# Fitting a nanobody loop to a Streptomyces recombinase domain

The target was a Streptomyces protein containing a resolvase/invertase-type recombinase catalytic domain, and the sequence used may be just one domain of it. The site combined a stretch of strand, the loop leading into it and nearby helices. The binder was a 123-residue nanobody.

Target sequence: MRPPSGTPLAFIYDRCATDRKVILRLRLDACRAQAEELGWEIAGEWVDDGDNALTNDRRPAFDSMCDVMAEYGRARLVLCLVHDWDRIARDGIASSVLRRRVMLAGGHCETASGESDDHAPGALATPSVRVP

Starting nanobody: QVQLQESGGGLVQAGDSLRLSCAASGRDVDNVNMGWFRQAPGKEREFVAASTGDTIYADSVKGRFTISRNNAKNTVYLQMNSLKPEDTAVYYCVAFPKNFVPSYITPIVVRYWGQGTQVTVSS

Folding the sequences together gives this model.
């Protein structure tokens, strides 16, 4: 049996400190709108909030997202979709660690504005920002 | 394997309450989280609520619906208060793996579906 190919499955991720629910909804809506514009399917939304949004090493929703991505990434293209790179981490080292976890789960990261760290759709040797 | 059996649907009037139940059985019942989806006529299936150790609700039902679980019976309940005609749908009990702890899910991540129970809310 041959799985469908070419249609990415997007895993929407956000982190949001306490009491920022309106901003969170706007960012999640922007991610959904981007996925719909590009014809991607959406697996769900994973959100680390409260105290979990403030750490770089304890992110239970991010951890769960990576587990689900690893399961589906065996058969289809998977990616983590965030509003902006700060949703992963503001710190560059922490961002690199978390993005590598997405890569090890079989995917890559994209932003709602179309930036991508996918370095190898058969071409790129290193991670790069997607060029329009 | 997990088998899901819903009950409690029916016809009610706007403003009424209704409680849905879903009993889970099978060898994998200890390895799943449970929840509810619904499908209104002519619409796609949409997430309603899930019990993952915490409770998660779609925005459209927050404050009106409550999910709860009886672990001894492997049963989840959906208490639906202040029902509106827009809540008319087939309600499906769902199960998905425990390591899947999303804040919102789509049908793609659902592992097991019940057969559905009709809820009709008349004005």
């Amino acid at each position: 049996m041959r799985p469908p190919s070419g249609t990415p499955l997007a895993f929407i991720y956000d982190r949001c400190a306490t009491d920022r629910k309106v901003i969170l909804r706007l960012r999640l809506d922007a991610c959904r709108a981007q996925a719909e514009e590009l014809g991607w399917e959406i697996a769900g939304e994973w959100v680390d909030d409260g105290d979990n949004a403030l750490t770089n090493d304890r992110r239970p929703a991010f951890d769960s997202m990576c587990d689900v991505m690893a399961e589906y990434g065996r058969a289809r293209l998977v990616l983590c979709l965030v509003h902006d790179w700060d949703r992963i981490a503001r710190d560059g080292i922490a961002s690199s660690v978390l993005r590598r976890r997405v890569m090890l789960a079989g995917g890559h990261c994209e932003t709602a504005s179309g930036e991508s760290d996918d370095h190898a759709p058969g071409a790129l040797a290193t991670p790069s920002v997607r060029v329009p | 394997q997990v088998q899901l059996q819903e009950s409690g649907g029916g016809l009610v009037q706007a403003g009424d309450s209704l409680r849905l139940s879903c009993a889970a059985s099978g060898r994998d019942v200890d390895n799943v989280n449970m929840g509810w989806f619904r499908q209104a006529p002519g619409k796609e299936r949409e997430f309603v609520a899930a019990s993952t150790g915490d409770t998660i609700y779609a925005d459209s039902v927050k404050g009106r619906f409550t999910i709860s679980r009886n672990n001894a019976k492997n049963t989840v309940y959906l208490q639906m208060n202040s029902l509106k005609p827009e809540d008319t749908a087939v309600y499906y009990c769902v199960a998905f793996p425990k390591n899947f702890v999303p804040s919102y899910i789509t049908p793609i991540v659902v592992r097991y579906w019940g057969q559905g129970t009709q809820v009709t809310v008349s004005s």

Residues are numbered sequentially along each chain, without an antibody numbering scheme. All structures and outcomes here were computed rather than measured, so real binding may differ.

At the outset, the nanobody's CDR3 loop ran along the target's Glu41 to Val47 and reached its helical residues Ser64, Val68, Glu71 and Tyr72. Each step made replacements in the incumbent, the best design so far, and was compared with it.

## The strand and its flanks

The first step combined V101N and T106L. The binder's Val101 had packed against the target's Ser64 and made a backbone hydrogen bond to it. Its Thr106 had nestled against the target's Ile42 and Ala43, hydrogen bonding to their backbone. With these replacements, predicted binding came out far weaker than for the incumbent. No reliable pose emerged. Leucine lacks threonine's hydroxyl and asparagine is more polar than valine, so either could have contributed.

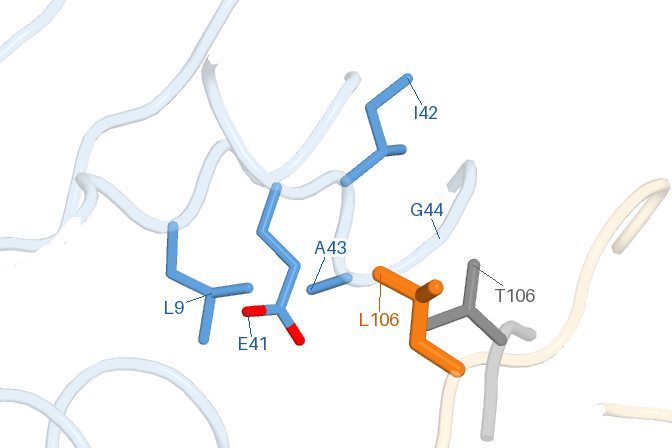
T106L near the target's Ile42, Ala43 and Gly44, with the old side chain in gray, the new one in orange and target residues in blue. Here and below, any dashes link polar atoms that lie close in one sampled model; some don't hold up in repeat predictions, and the text doesn't count them.

Next came Y104N alone. The binder's Tyr104 had shared a backbone hydrogen bond with the target's Glu45 and rested against that residue. Once the replacement was made, the modelled interaction was undermined, and the nanobody's placement became uncertain. Asparagine can make the same backbone bond, which suggested that the ring's packing mattered.

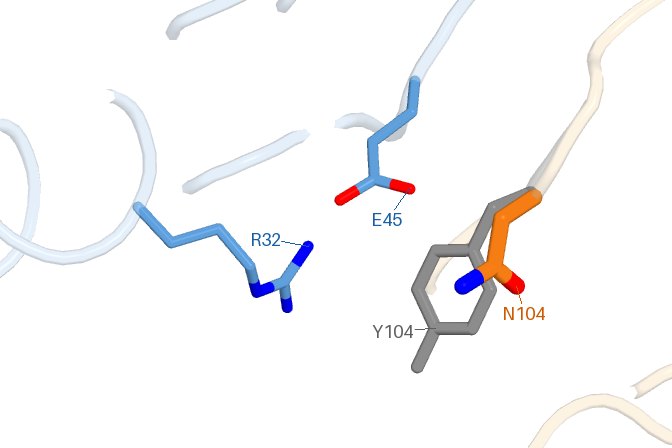
Y104N beside the target's Arg32 and Glu45.

The third step paired Y104N with D54S. The binder's Tyr104 lay against the target's Glu45, while Asp54, in CDR2, had no lasting target contact. This variant was also predicted to bind worse and was dropped. Its pose was again unresolved, and serine at 54 gave no sign of making up for the missing ring.

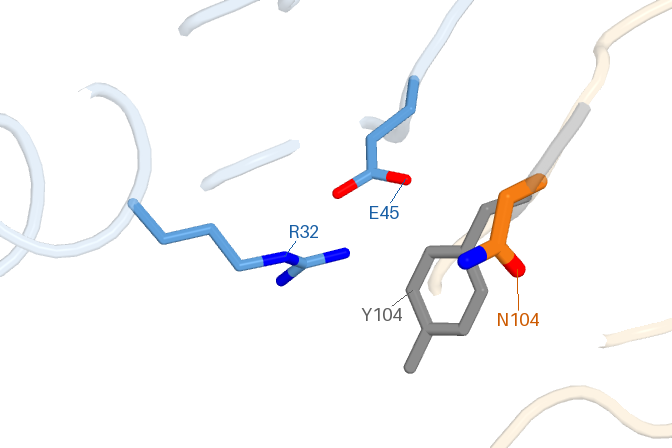
Y104N, from the variant also carrying D54S, with the target's Arg32 and Glu45.

P102D and T106V followed. The binder's Pro102 had leaned on the target's Trp46, and Thr106 had bonded to the backbone of the target's Ile42 and Ala43. The pair led to a large loss of predicted affinity, with no dependable pose. Valine mimics threonine's shape without its hydroxyl, while aspartate brings charge to an aromatic contact. Either was a plausible cause.

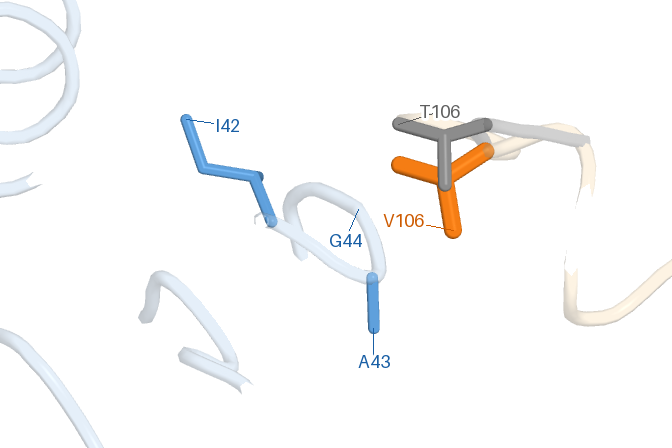
T106V overlaid on the earlier design's pose, near the target's Ile42, Ala43 and Gly44.

The fifth step made N99A and V101D. Both original binder residues had formed backbone hydrogen bonds to the target's Ser64, and Val101 also packed against it. The result was a much worse predicted binder, with no clear placement. Burying a carboxylate where valine sat may have been costly, though the loss of asparagine could not be judged separately.

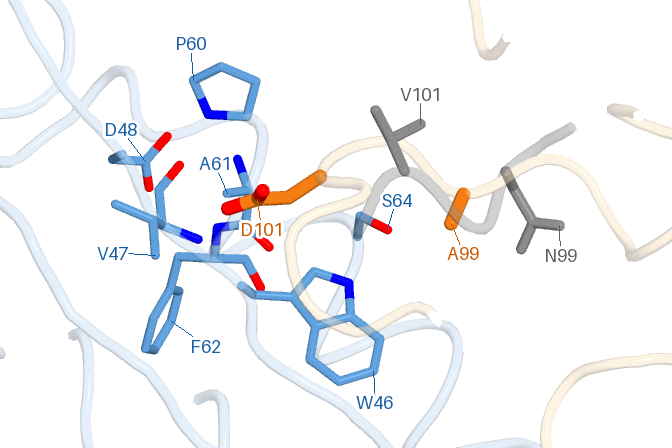
V101D and N99A overlaid on the earlier pose, with the target's Trp46, Pro60, Ala61 and Ser64.

Y104G then removed the binder side chain that had lain against the target's Glu45. With glycine there, computed binding came out weaker than for the incumbent, and the pose was uncertain. As with asparagine, the backbone alone seemed insufficient, and extra flexibility may have added to the cost.

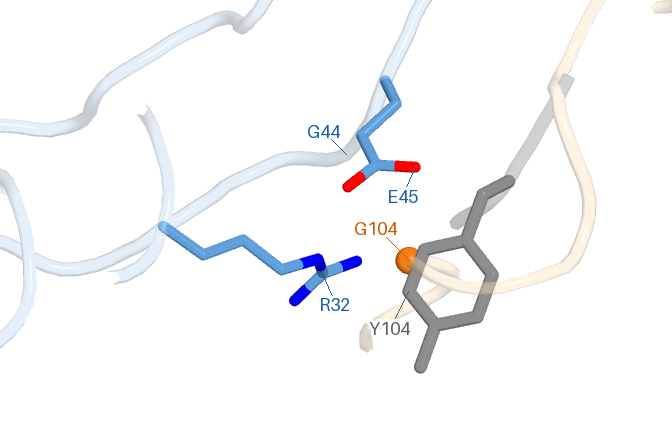
Y104G near the target's Arg32, Gly44 and Glu45.

## The two ends of the strand contact

The seventh step joined S103P and I108L. The binder's Ser103 had made a backbone hydrogen bond with the target's Glu45 and touched Val47. Its Ile108 had packed among the target's Leu9, Glu41 and Tyr72, with a backbone bond to that tyrosine. Once both were replaced, the predicted interaction was severely undermined, leaving no trustworthy pose. Proline has no backbone NH and suits strand pairing poorly, but leucine's different branching might also have hurt.

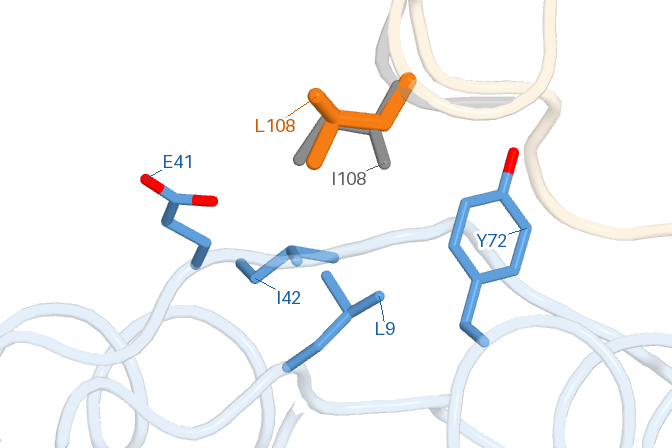
I108L overlaid on the earlier pose, among the target's Leu9, Glu41, Ile42 and Tyr72.

S103K came next, together with R111H. The binder's Ser103 sat by the target's Glu45 and Val47, and its Arg111 formed a salt bridge with the target's Glu71. This variant was predicted to bind better and became the incumbent. Lys103 kept serine's backbone bond and its packing on Val47, while His111 hydrogen bonded to Glu71. The salt bridge therefore seemed dispensable, but the contacts did not explain the gain.

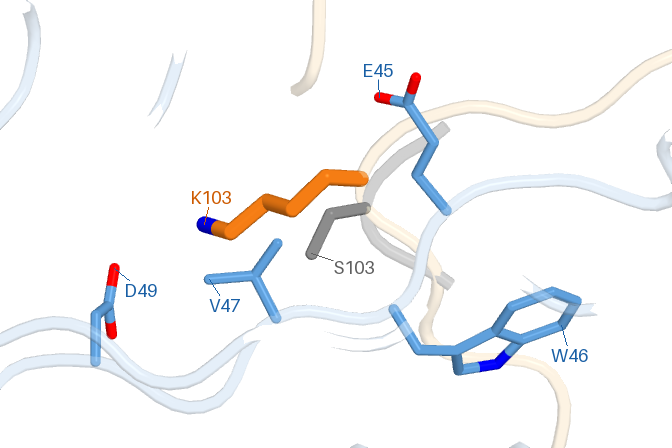
S103K alongside the target's Glu45, Trp46 and Val47.

## The surfaces at Val68, Glu45 and Trp46

F100L and V101A shrank two binder residues, which had packed on the target's Val68 and Ser64 respectively. Predicted affinity fell steeply, and no convincing pose remained. The smaller side chains may have covered the helix less well, although neither was tested alone.

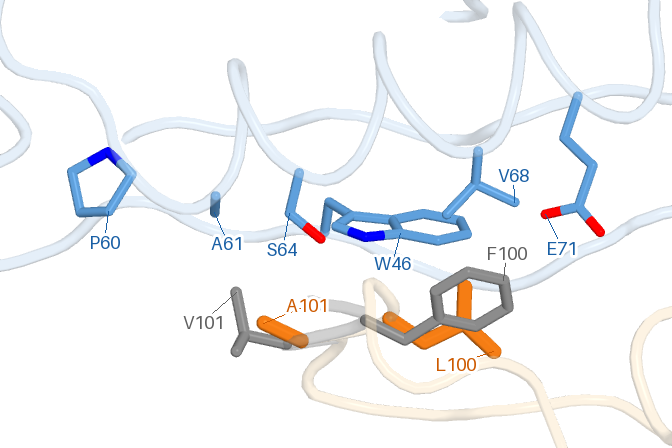
F100L and V101A with the target's Trp46, Ser64 and Val68.

The tenth step combined Y104L and T106I, at the binder positions facing the target's Glu45 and the backbone of its Ile42 and Ala43. This made a far worse binder in the prediction, without a settled pose. Hydrophobic bulk apparently could not stand in for the ring, the hydroxyl or both.

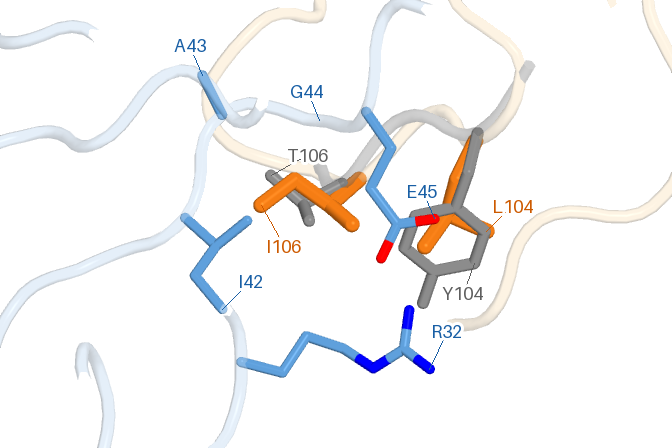
T106I and Y104L along the target's Ile42, Ala43, Gly44 and Glu45.

P102F changed only the binder's proline against the target's Trp46. With phenylalanine, predicted binding came out stronger, making this the new incumbent. Phe102 still packed on Trp46, and the neighbouring Val101 gained a backbone hydrogen bond to Trp46 and packing on the target's Pro60 and Ala61. An aromatic partner probably suited the tryptophan, and releasing proline's constraint may have let the loop settle closer.

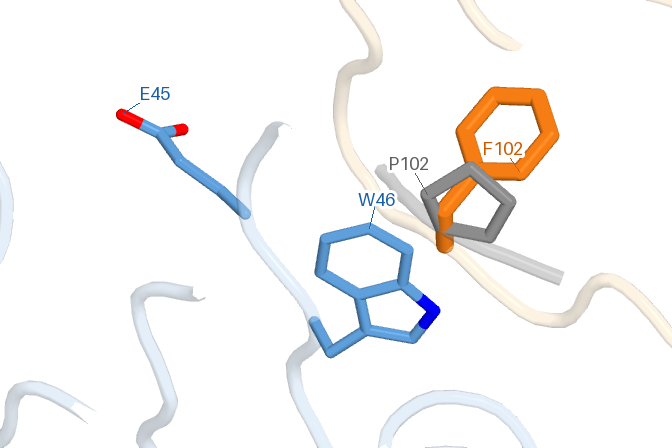
P102F beside the target's Glu45 and Trp46.

## The side chains along the loop

The twelfth step made N99G and K103S. In the incumbent, the binder's Asn99 hydrogen bonded to the target's Ser64 and Asp67. Lys103 paired with the backbone of the target's Glu45 and packed on Leu28, Glu45 and Val47, close to the like-charged Arg25. Once both were replaced, the modelled interaction was roughly preserved, so the incumbent stayed. Gly99 kept only the Ser64 bond, and Ser103 kept the backbone pairing and Val47 contact. These positions may have worked mainly through their backbones, or relief from charge repulsion may have offset the lost contacts.

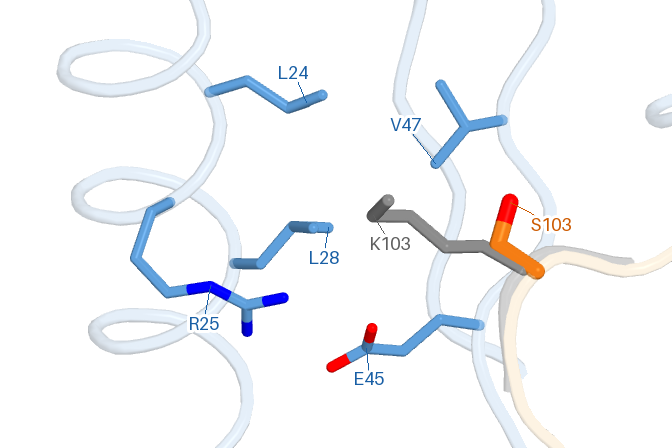
K103S among the target's Arg25, Leu28, Glu45 and Val47.

T106D altered only the binder threonine that packed on the target's Ala43 and bonded to the backbone there and at Ile42. The variant was expected to bind far worse and was dropped. It had no reliable pose. Aspartate cannot donate a hydrogen bond as a hydroxyl does, and its charge would probably sit badly near backbone carbonyls.

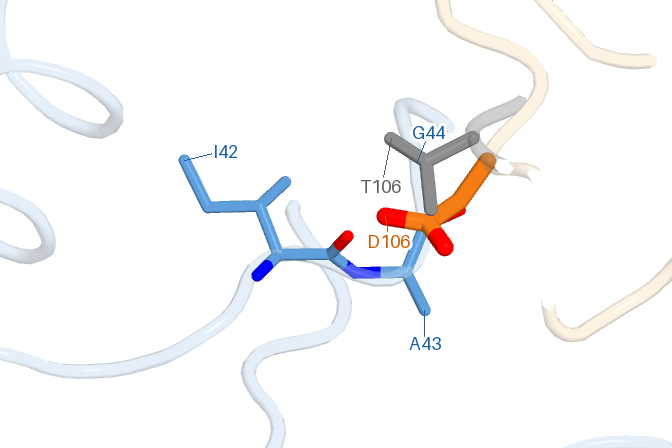
T106D overlaid on the earlier pose, by the target's Ile42, Ala43 and Gly44.

Y104S and T106S put serines where the binder's tyrosine had met the target's Glu45 and its threonine had met Ile42 and Ala43. The pair brought a large drop in computed affinity. Ser104 only grazed the target's Arg32, Gly44 and Glu45. Ser106 kept its packing and backbone bond with Ala43 but lacked threonine's side-chain bonds, and Val101 lost its packing on the target's Pro60 and Ser64. A hydroxyl alone may not have been enough at 106, though the missing tyrosine could have loosened the whole loop.

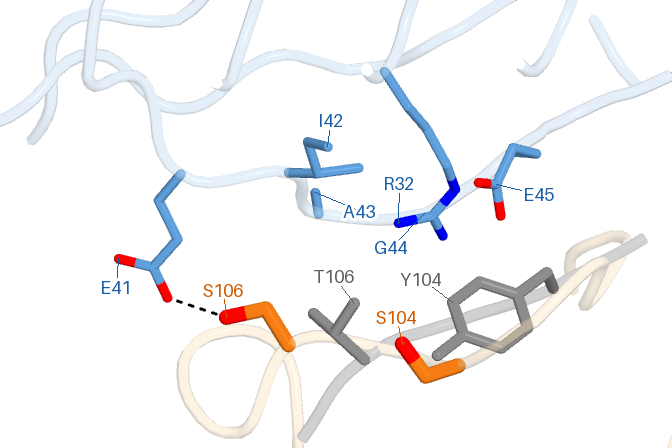
T106S and Y104S with the target's Arg32, Ile42, Ala43 and Glu45.

K98W and F100G came next. The binder's Lys98 had no persistent target contact, while Phe100 packed on the target's Val68. This gave a better predicted binder, which became the incumbent. Trp98 took over Val68, Gly100 merely brushed the target's Ser64, and Val101 lost its Trp46 bond and Ser64 packing. Glycine may have made room for the larger ring to cover the valine, but neither replacement could be credited alone.

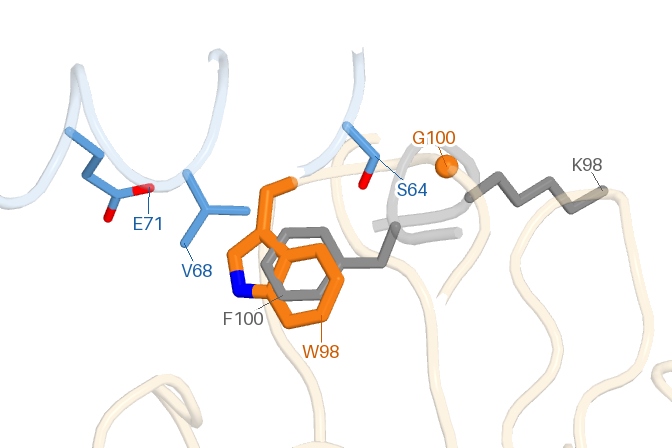
F100G and K98W near the target's Ser64, Val68 and Glu71.

## The whole interface

That design was the best overall, carrying K98W, F100G, P102F, S103K and R111H. It had a confidently modelled interface and was predicted to bind far better than the starting nanobody.

Final nanobody: QVQLQESGGGLVQAGDSLRLSCAASGRDVDNVNMGWFRQAPGKEREFVAASTGDTIYADSVKGRFTISRNNAKNTVYLQMNSLKPEDTAVYYCVAFPWNGVFKYITPIVVHYWGQGTQVTVSS

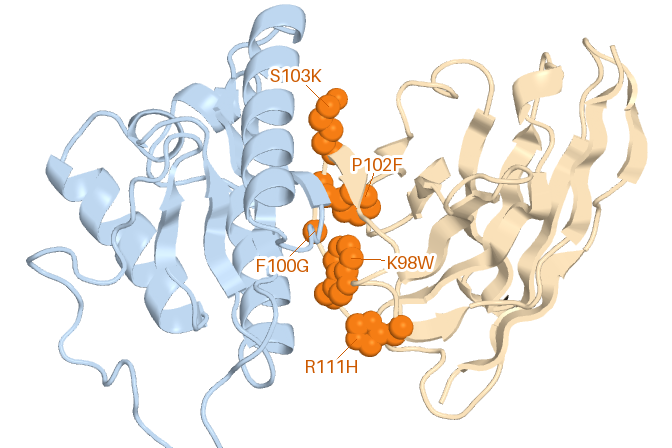
The final complex, with the target in pale blue, the binder in pale orange and side chains that differ from the start as orange spheres.

The predictions favored a CDR3 whose backbone paired with the target's Ala43 and Glu45, with tyrosine at binder position 104 and threonine at 106. They also favored aromatic cover for two target residues: Phe102 on Trp46, and Trp98, accompanied by Gly100, on Val68. The binder's Ile108 and Val109 supplied hydrophobic packing around the target's Leu9, Ala43 and Tyr72, while His111 offered a hydrogen bond to Glu71. Position 103 accepted lysine or serine, and 99 accepted asparagine or glycine.

The clearest things to avoid, by these predictions, were losing the ring at 104 and placing aspartate at 106. Other replacements of Thr106, changes to Val101, aspartate at 102 and proline at 103 also looked risky, though each was tested only alongside another change.